Designing a minibinder against a PTS EIIB type-2 domain-containing protein

The target is a PTS EIIB type-2 domain-containing protein.

Target sequence: MKILAVCGFGVGSSMVLKMSIDKVVKELGVKATVENTDLSTAKATQADVYFTSNELLPELKASVTSPVYPIKKYMDTEEVKQQLETFLAEKGV

Starting binder sequence: SSEEARELVRSPKARRALREIVRGGKALGFSASEIANRVPFGSGSASEEFVRRMLAADDAEQDRLIAEWFRFVAETNPALMRKLLRMARRN

Computed backbone of the complex, before any changes:
Amino acid sequence: MKILAVCGFGVGSSMVLKMSIDKVVKELGVKATVENTDLSTAKATQADVYFTSNELLPELKASVTSPVYPIKKYMDTEEVKQQLETFLAEKGV
Amino acid sequence: SSEEARELVRSPKARRALREIVRGGKALGFSASEIANRVPFGSGSASEEFVRRMLAADDAEQDRLIAEWFRFVAETNPALMRKLLRMARRN
């Protein structure tokens, strides 16, 4: 499973989101590759699920076919966990 | 280039991003080594030492360390430096 963390500002913010997702996938025992990128690259990159800000959500969602979820607080692992669990439930995993 | 490094050093967003990676990684329970592997400019002893110094530093020393790091990246990975400048300028 490929998870893409997408931020509007630079490598730093997307990396923090990636770190939070890394911690959650480990906690849940999910086999996933987690990568971070900017919006432009994300639009051209196939992934199973995308996590991004509310600000970028509409543009990214319009450009990709896989599900896109918003995260408000990138260091909030509980928010990340809830969104990932929602995706896994939708996928039937 | 040194001008590109100076521009990135003057960017509050770029400085905040680097502080956020270090602070966020520590708050999430990552070791300095693990944080260093997630710093986009590199891996290995140079980035691990940078992270260790950042974790021990006050705000003024952190600013100095960040400036040193951006100059180091400009010398060793100019393509990535240009990518980071483009991202920093978009806001």

All structures and binding effects described here come from computation, and none has been measured.

1. The first swap is F30A, in a binder loop. This variant is predicted to bind more weakly than the starting design, which remains the parent sequence. Alanine removes an aromatic ring and most of its nonpolar surface, but neither binder can be placed reliably on the target, so no particular contact explains the loss.

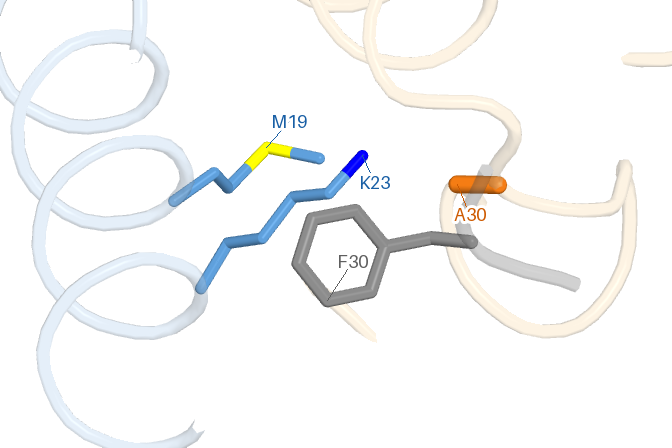
Binder swap F30A with target M19 and K23, showing the old side chain in gray, the new one in orange and the target residues in blue. Each close-up shows one of several predicted models, with close polar atoms joined by dashes; the text goes by what most predictions agree on, which may be fewer bonds.

2. The predicted outcome for N91A, compared with the parent sequence, is a wash. The swap removes a polar amide from the binder's last residue. The binding geometry is uncertain both before and after, and N91 stays.

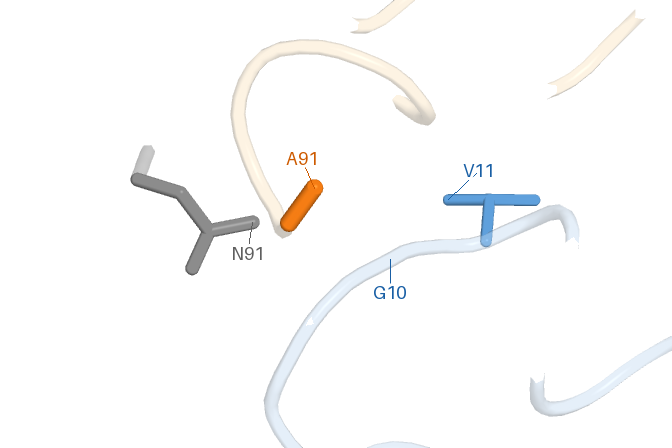
Binder swap N91A with target G10 and V11, the old binder laid onto the new pose.

3. The I21F variant is expected to underperform the parent sequence in binding. An aromatic ring replaces a branched aliphatic side chain in binder helix 2. With no dependable model of either complex, the cause remains open, and I21 is retained.

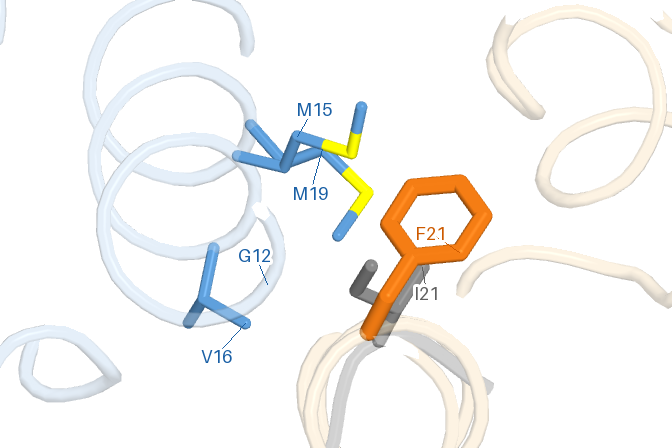
Binder swap I21F with target G12, M15, V16 and M19.

4. Next is L28I, also in helix 2. This binder is predicted to bind more strongly than the parent sequence. Where the leucine version has no settled placement, I28 nestles against target M19, S20, K23 and M75, and its backbone forms a hydrogen bond to K23. The two side chains are equal in size and differ in where they branch, which suggests that this methionine-rich patch selects for shape. The variant becomes the parent sequence.

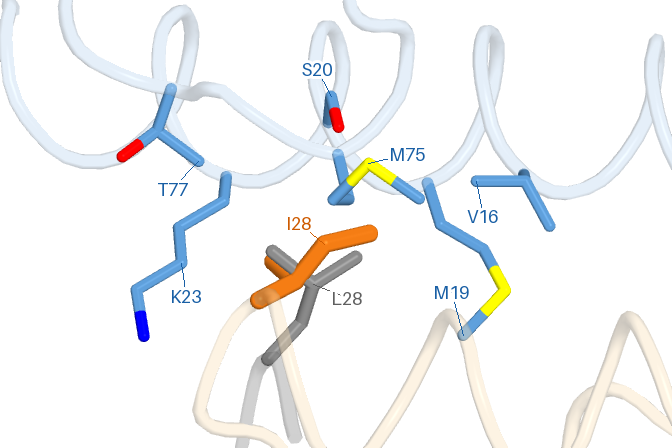
Binder swap L28I with target V16, M19, S20, K23, M75 and T77.

5. For I21T, the computed result against the new parent sequence is a loss. Binder I21 rests on target M15, whereas the threonine variant has no well-defined position on the target. Threonine branches as isoleucine does but is shorter and carries a hydroxyl, probably making it a poorer partner for methionine. The swap is dropped.

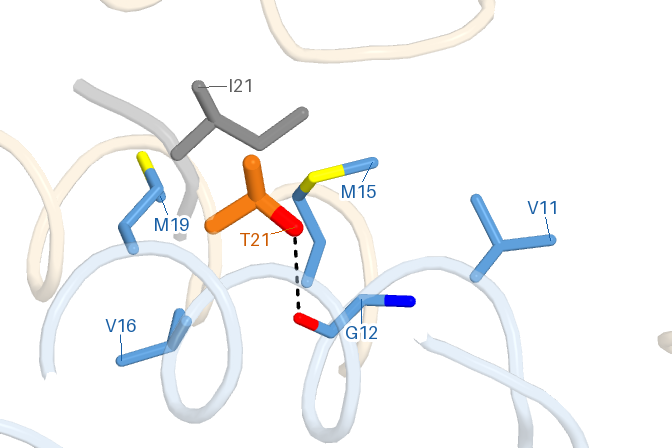
Binder swap I21T with target V11, G12, M15, V16 and M19.

6. The A17S variant's predicted binding parallels that of the parent sequence. Alanine and serine alike only graze target G12 from helix 2. The position appears to lie at the rim of the interface, where an added hydroxyl matters little, and A17 is kept.

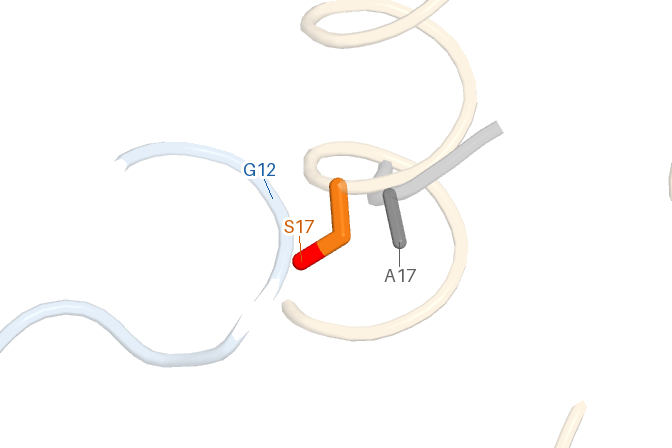
Binder swap A17S with target G12.

7. With E20M in helix 2, the binder is modelled to bind about as strongly as the parent sequence. Binder E20 lies against target G12 and hydrogen-bonds to the backbone of S13; methionine instead spreads over target G12, S13 and V16. Elsewhere, the hydrogen bond to target K23 passes from the backbone of binder I28 to that of G29, and binder A27 loses touch with target M75. The gains and losses may simply cancel. E20 stays.

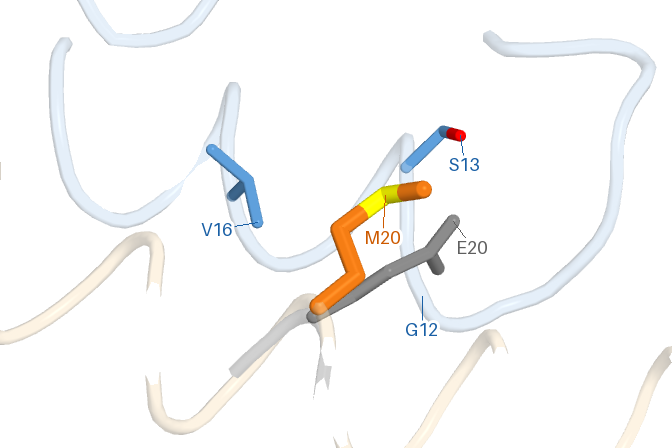
Binder swap E20M with target G12, S13 and V16.

8. The predicted outcome for I28L+R38V, relative to the parent sequence, is a loss. Before the swaps, binder I28 fits among target M19, S20, K23 and M75, while binder R38, in helix 3, forms a salt bridge with target D22 close to the like charge of target K18. Afterwards the complex is poorly defined. Undoing the earlier isoleucine swap could account for this, but valine's share cannot be separated. Neither swap is kept.

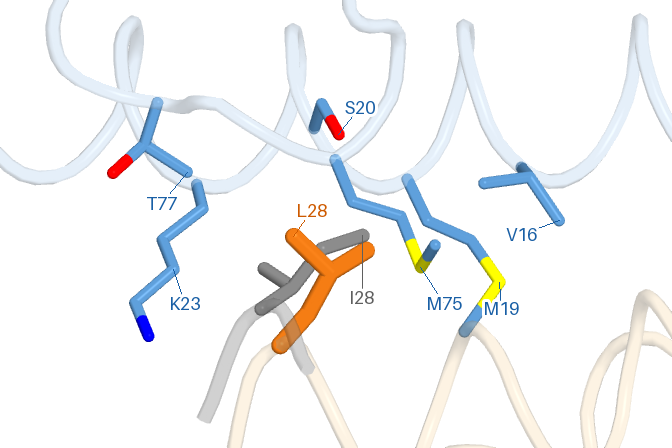
Binder swap I28L with target V16, M19, S20, K23, M75 and T77.

9. The I21F+F30L variant's computed binding falls far below that of the parent sequence. In the parent, binder I21 meets target M15 and binder F30 lies against target M19 and K23; the variant finds no reliable arrangement. Added bulk at binder position 21 and the missing ring at 30 may both contribute, and the pair is discarded.

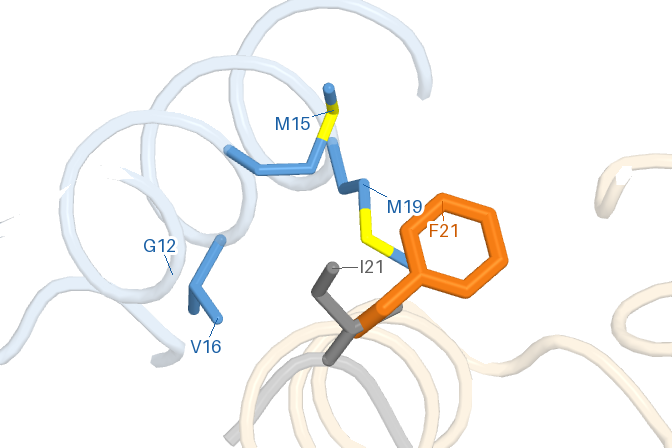
Binder swap I21F with target G12, M15, V16 and M19, the variant laid onto the earlier design's pose.

10. The swap R38E reverses a charge in helix 3. This binder is expected to bind about as strongly as the parent sequence. Arginine pairs with target D22 but sits near the positive target K18; glutamate gives up both the salt bridge and that repulsion, and puts a negative charge near D22. Such indifference to sign suggests that arginine's charge brings little net benefit beside these opposing charges. R38 remains.

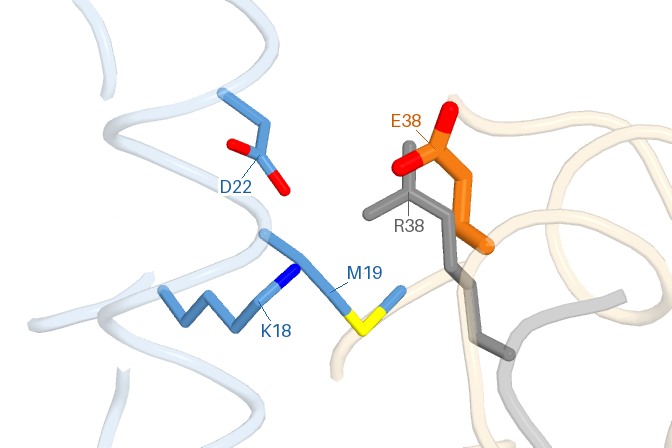
Binder swap R38E with target K18, M19 and D22.

11. For F30M, the predicted result against the parent sequence is a loss. The binder's phenylalanine covers target M19 and K23, but with methionine the binding geometry becomes uncertain. Both side chains are nonpolar, so the inference is that a flat, rigid ring suits this surface better than a flexible chain. The swap is not adopted.

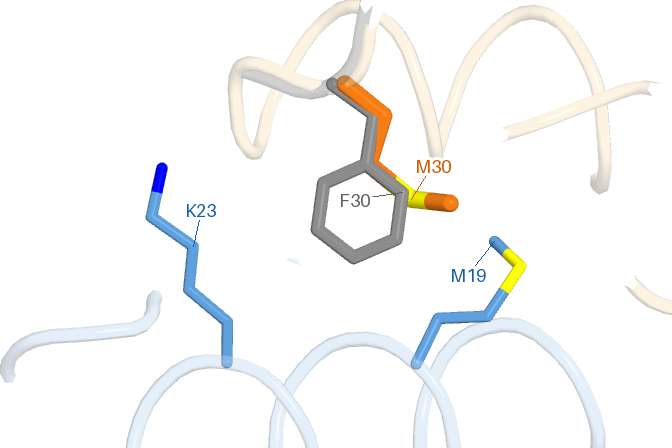
Binder swap F30M with target M19 and K23.

12. The R38Y variant is predicted to outperform the parent sequence in binding. In place of arginine's salt bridge to target D22 and its repulsion from target K18, tyrosine lies against target M15, K18, M19 and D22 and hydrogen-bonds to D22. It plausibly suits both sides of this site, offering a ring to the methionines and a hydroxyl to the carboxylate, with no charge to oppose the lysine. R38Y joins L28I in the parent sequence.

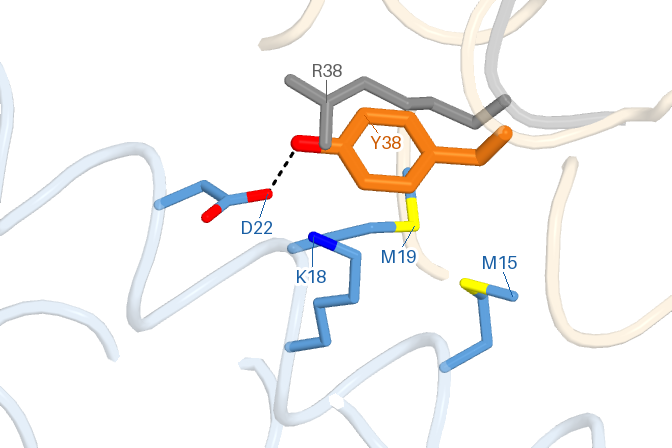
Binder swap R38Y with target M15, K18, M19 and D22.

13. The next variant carries I28F+F30Y. It is predicted to bind far more weakly than the parent sequence. Binder I28 and F30 both touch target M19 and K23, with I28 also reaching target S20 and M75, and after the swaps no placement is trustworthy. Enlarging two neighbours may crowd their shared surface, although this variant cannot assign the loss to either. The parent is unchanged.

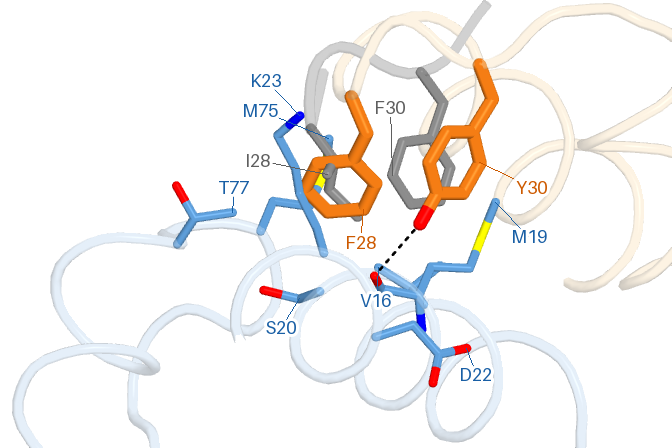
Binder swaps I28F+F30Y with target V16, M19, S20, D22, K23, M75 and T77.

14. The computed outcome for F30K, compared with the parent sequence, is a large loss. The ring that lies on target M19 and K23 is gone, and so is any well-defined complex. Lysine probably covers the methionine poorly while bringing a positive charge toward target K23. The swap is dropped.

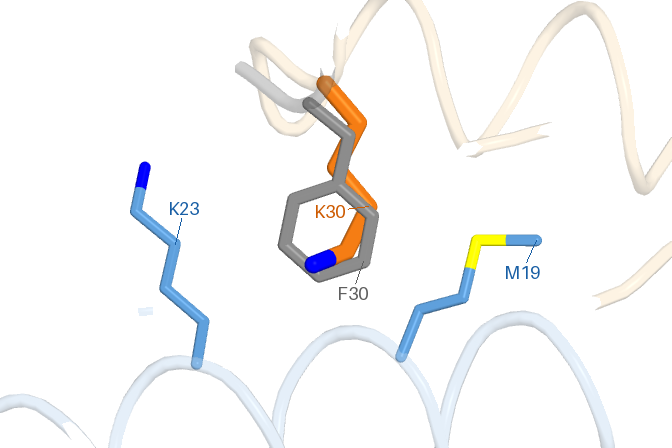
Binder swap F30K with target M19 and K23.

15. The I21M+G29Y variant's predicted binding trails that of the parent sequence by a wide margin. In the parent, binder I21 contacts target M15 and the binder's loop residue G29 just brushes target K23; the variant cannot be positioned with confidence. Methionine lacks isoleucine's compact branching, and tyrosine restricts backbone angles open to glycine, so either swap could be responsible. Neither is carried forward.

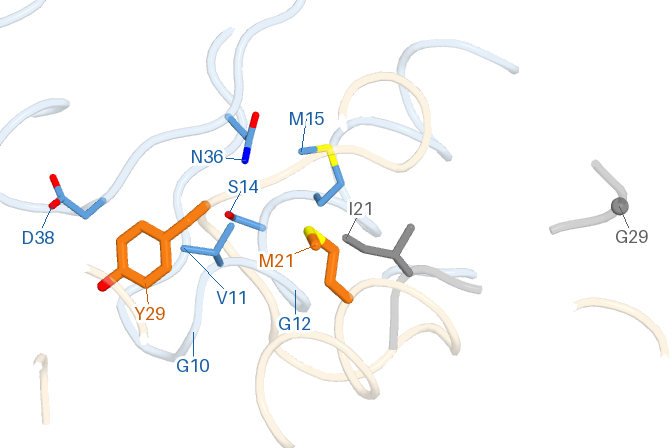
Binder swaps I21M+G29Y with target G10, V11, G12, S14, M15, N36 and D38, the variant laid onto the earlier design's pose.

16. With F30Y+I66A, the binder is predicted to bind far more strongly than the parent sequence. Binder Y30 keeps phenylalanine's packing against target M19 and K23 and adds hydrogen bonding to their backbone. Binder I21 now also reaches target G12 and M19. In exchange, the hydrogen bonds from binder E20 to target S13 and from binder I28 to target K23 disappear, as does the contact of binder Y38 with target K18. Binder position 66, in helix 5, has no lasting contact with the target before or after. The new hydroxyl is thus the likelier source of the gain, though an indirect effect of I66A cannot be excluded, and suspicion for the loss in variant 13 shifts toward I28F. Both F30Y and I66A enter the parent sequence.

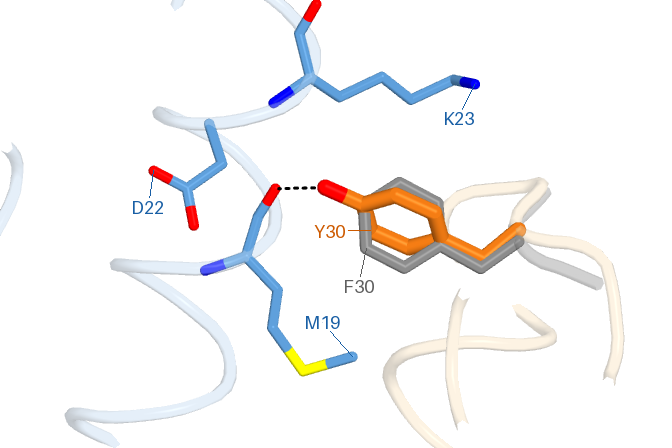
Binder swap F30Y with target M19, D22 and K23.

17. For I28L, the predicted outcome against the parent sequence is a large loss. Leucine still touches target M19, S20 and M75, but its backbone hydrogen-bonds to target K23 where isoleucine packs against that residue. Binder A27 parts from target M75, and binder Y38 regains target K18. These modest shifts do not fully explain so large a loss, although its direction agrees with variant 4. I28 stays.

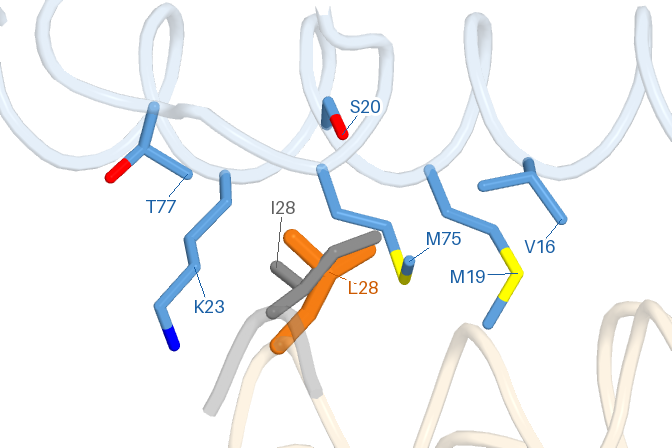
Binder swap I28L with target V16, M19, S20, K23, M75 and T77.

The best design overall is variant 16, which carries L28I+F30Y+R38Y+I66A. Its interface is modelled with confidence, and it is predicted to bind far more strongly than the starting design.

Final binder sequence: SSEEARELVRSPKARRALREIVRGGKAIGYSASEIANYVPFGSGSASEEFVRRMLAADDAEQDRLAAEWFRFVAETNPALMRKLLRMARRN

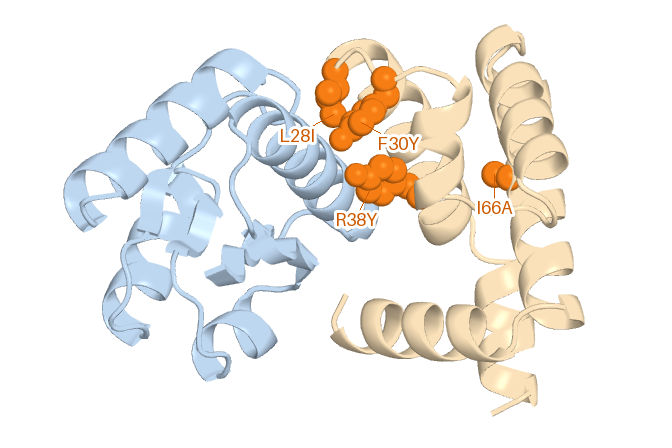
The whole final complex, with the target in pale blue, the binder in pale orange and the side chains that differ from the start as orange spheres.

The predictions favor a binder that covers the target's M15, M19 and M75 with closely fitting nonpolar groups and meets nearby polar atoms with uncharged hydrogen-bonding partners. Binder positions 21, 28, 30 and 38 carry this interface, and all converge on target M19. Around them, binder E20 touches target G12, binder A27 meets target M75, and binder M87 and R90 in helix 6 rest on target V11 and D38, respectively.

At binder positions 21 and 28, the favored side chain is isoleucine, apparently for its compact, branched shape. At 38 it is tyrosine, which combines packing with a hydrogen bond to target D22 and does better than either charge tried. At 30 it is an aromatic ring, with the best result coming from tyrosine, in the company of I66A, bonding to the target backbone.

The predictions disfavor threonine or phenylalanine at binder position 21, leucine at 28, and alanine, methionine or especially lysine at 30. I21M, I28F, G29Y, F30L and R38V appear only in losing pairs, so the case against each is less certain. The peripheral swaps A17S, E20M and N91A make little difference, which suggests that predicted binding depends chiefly on the fit of the side chains around target M19.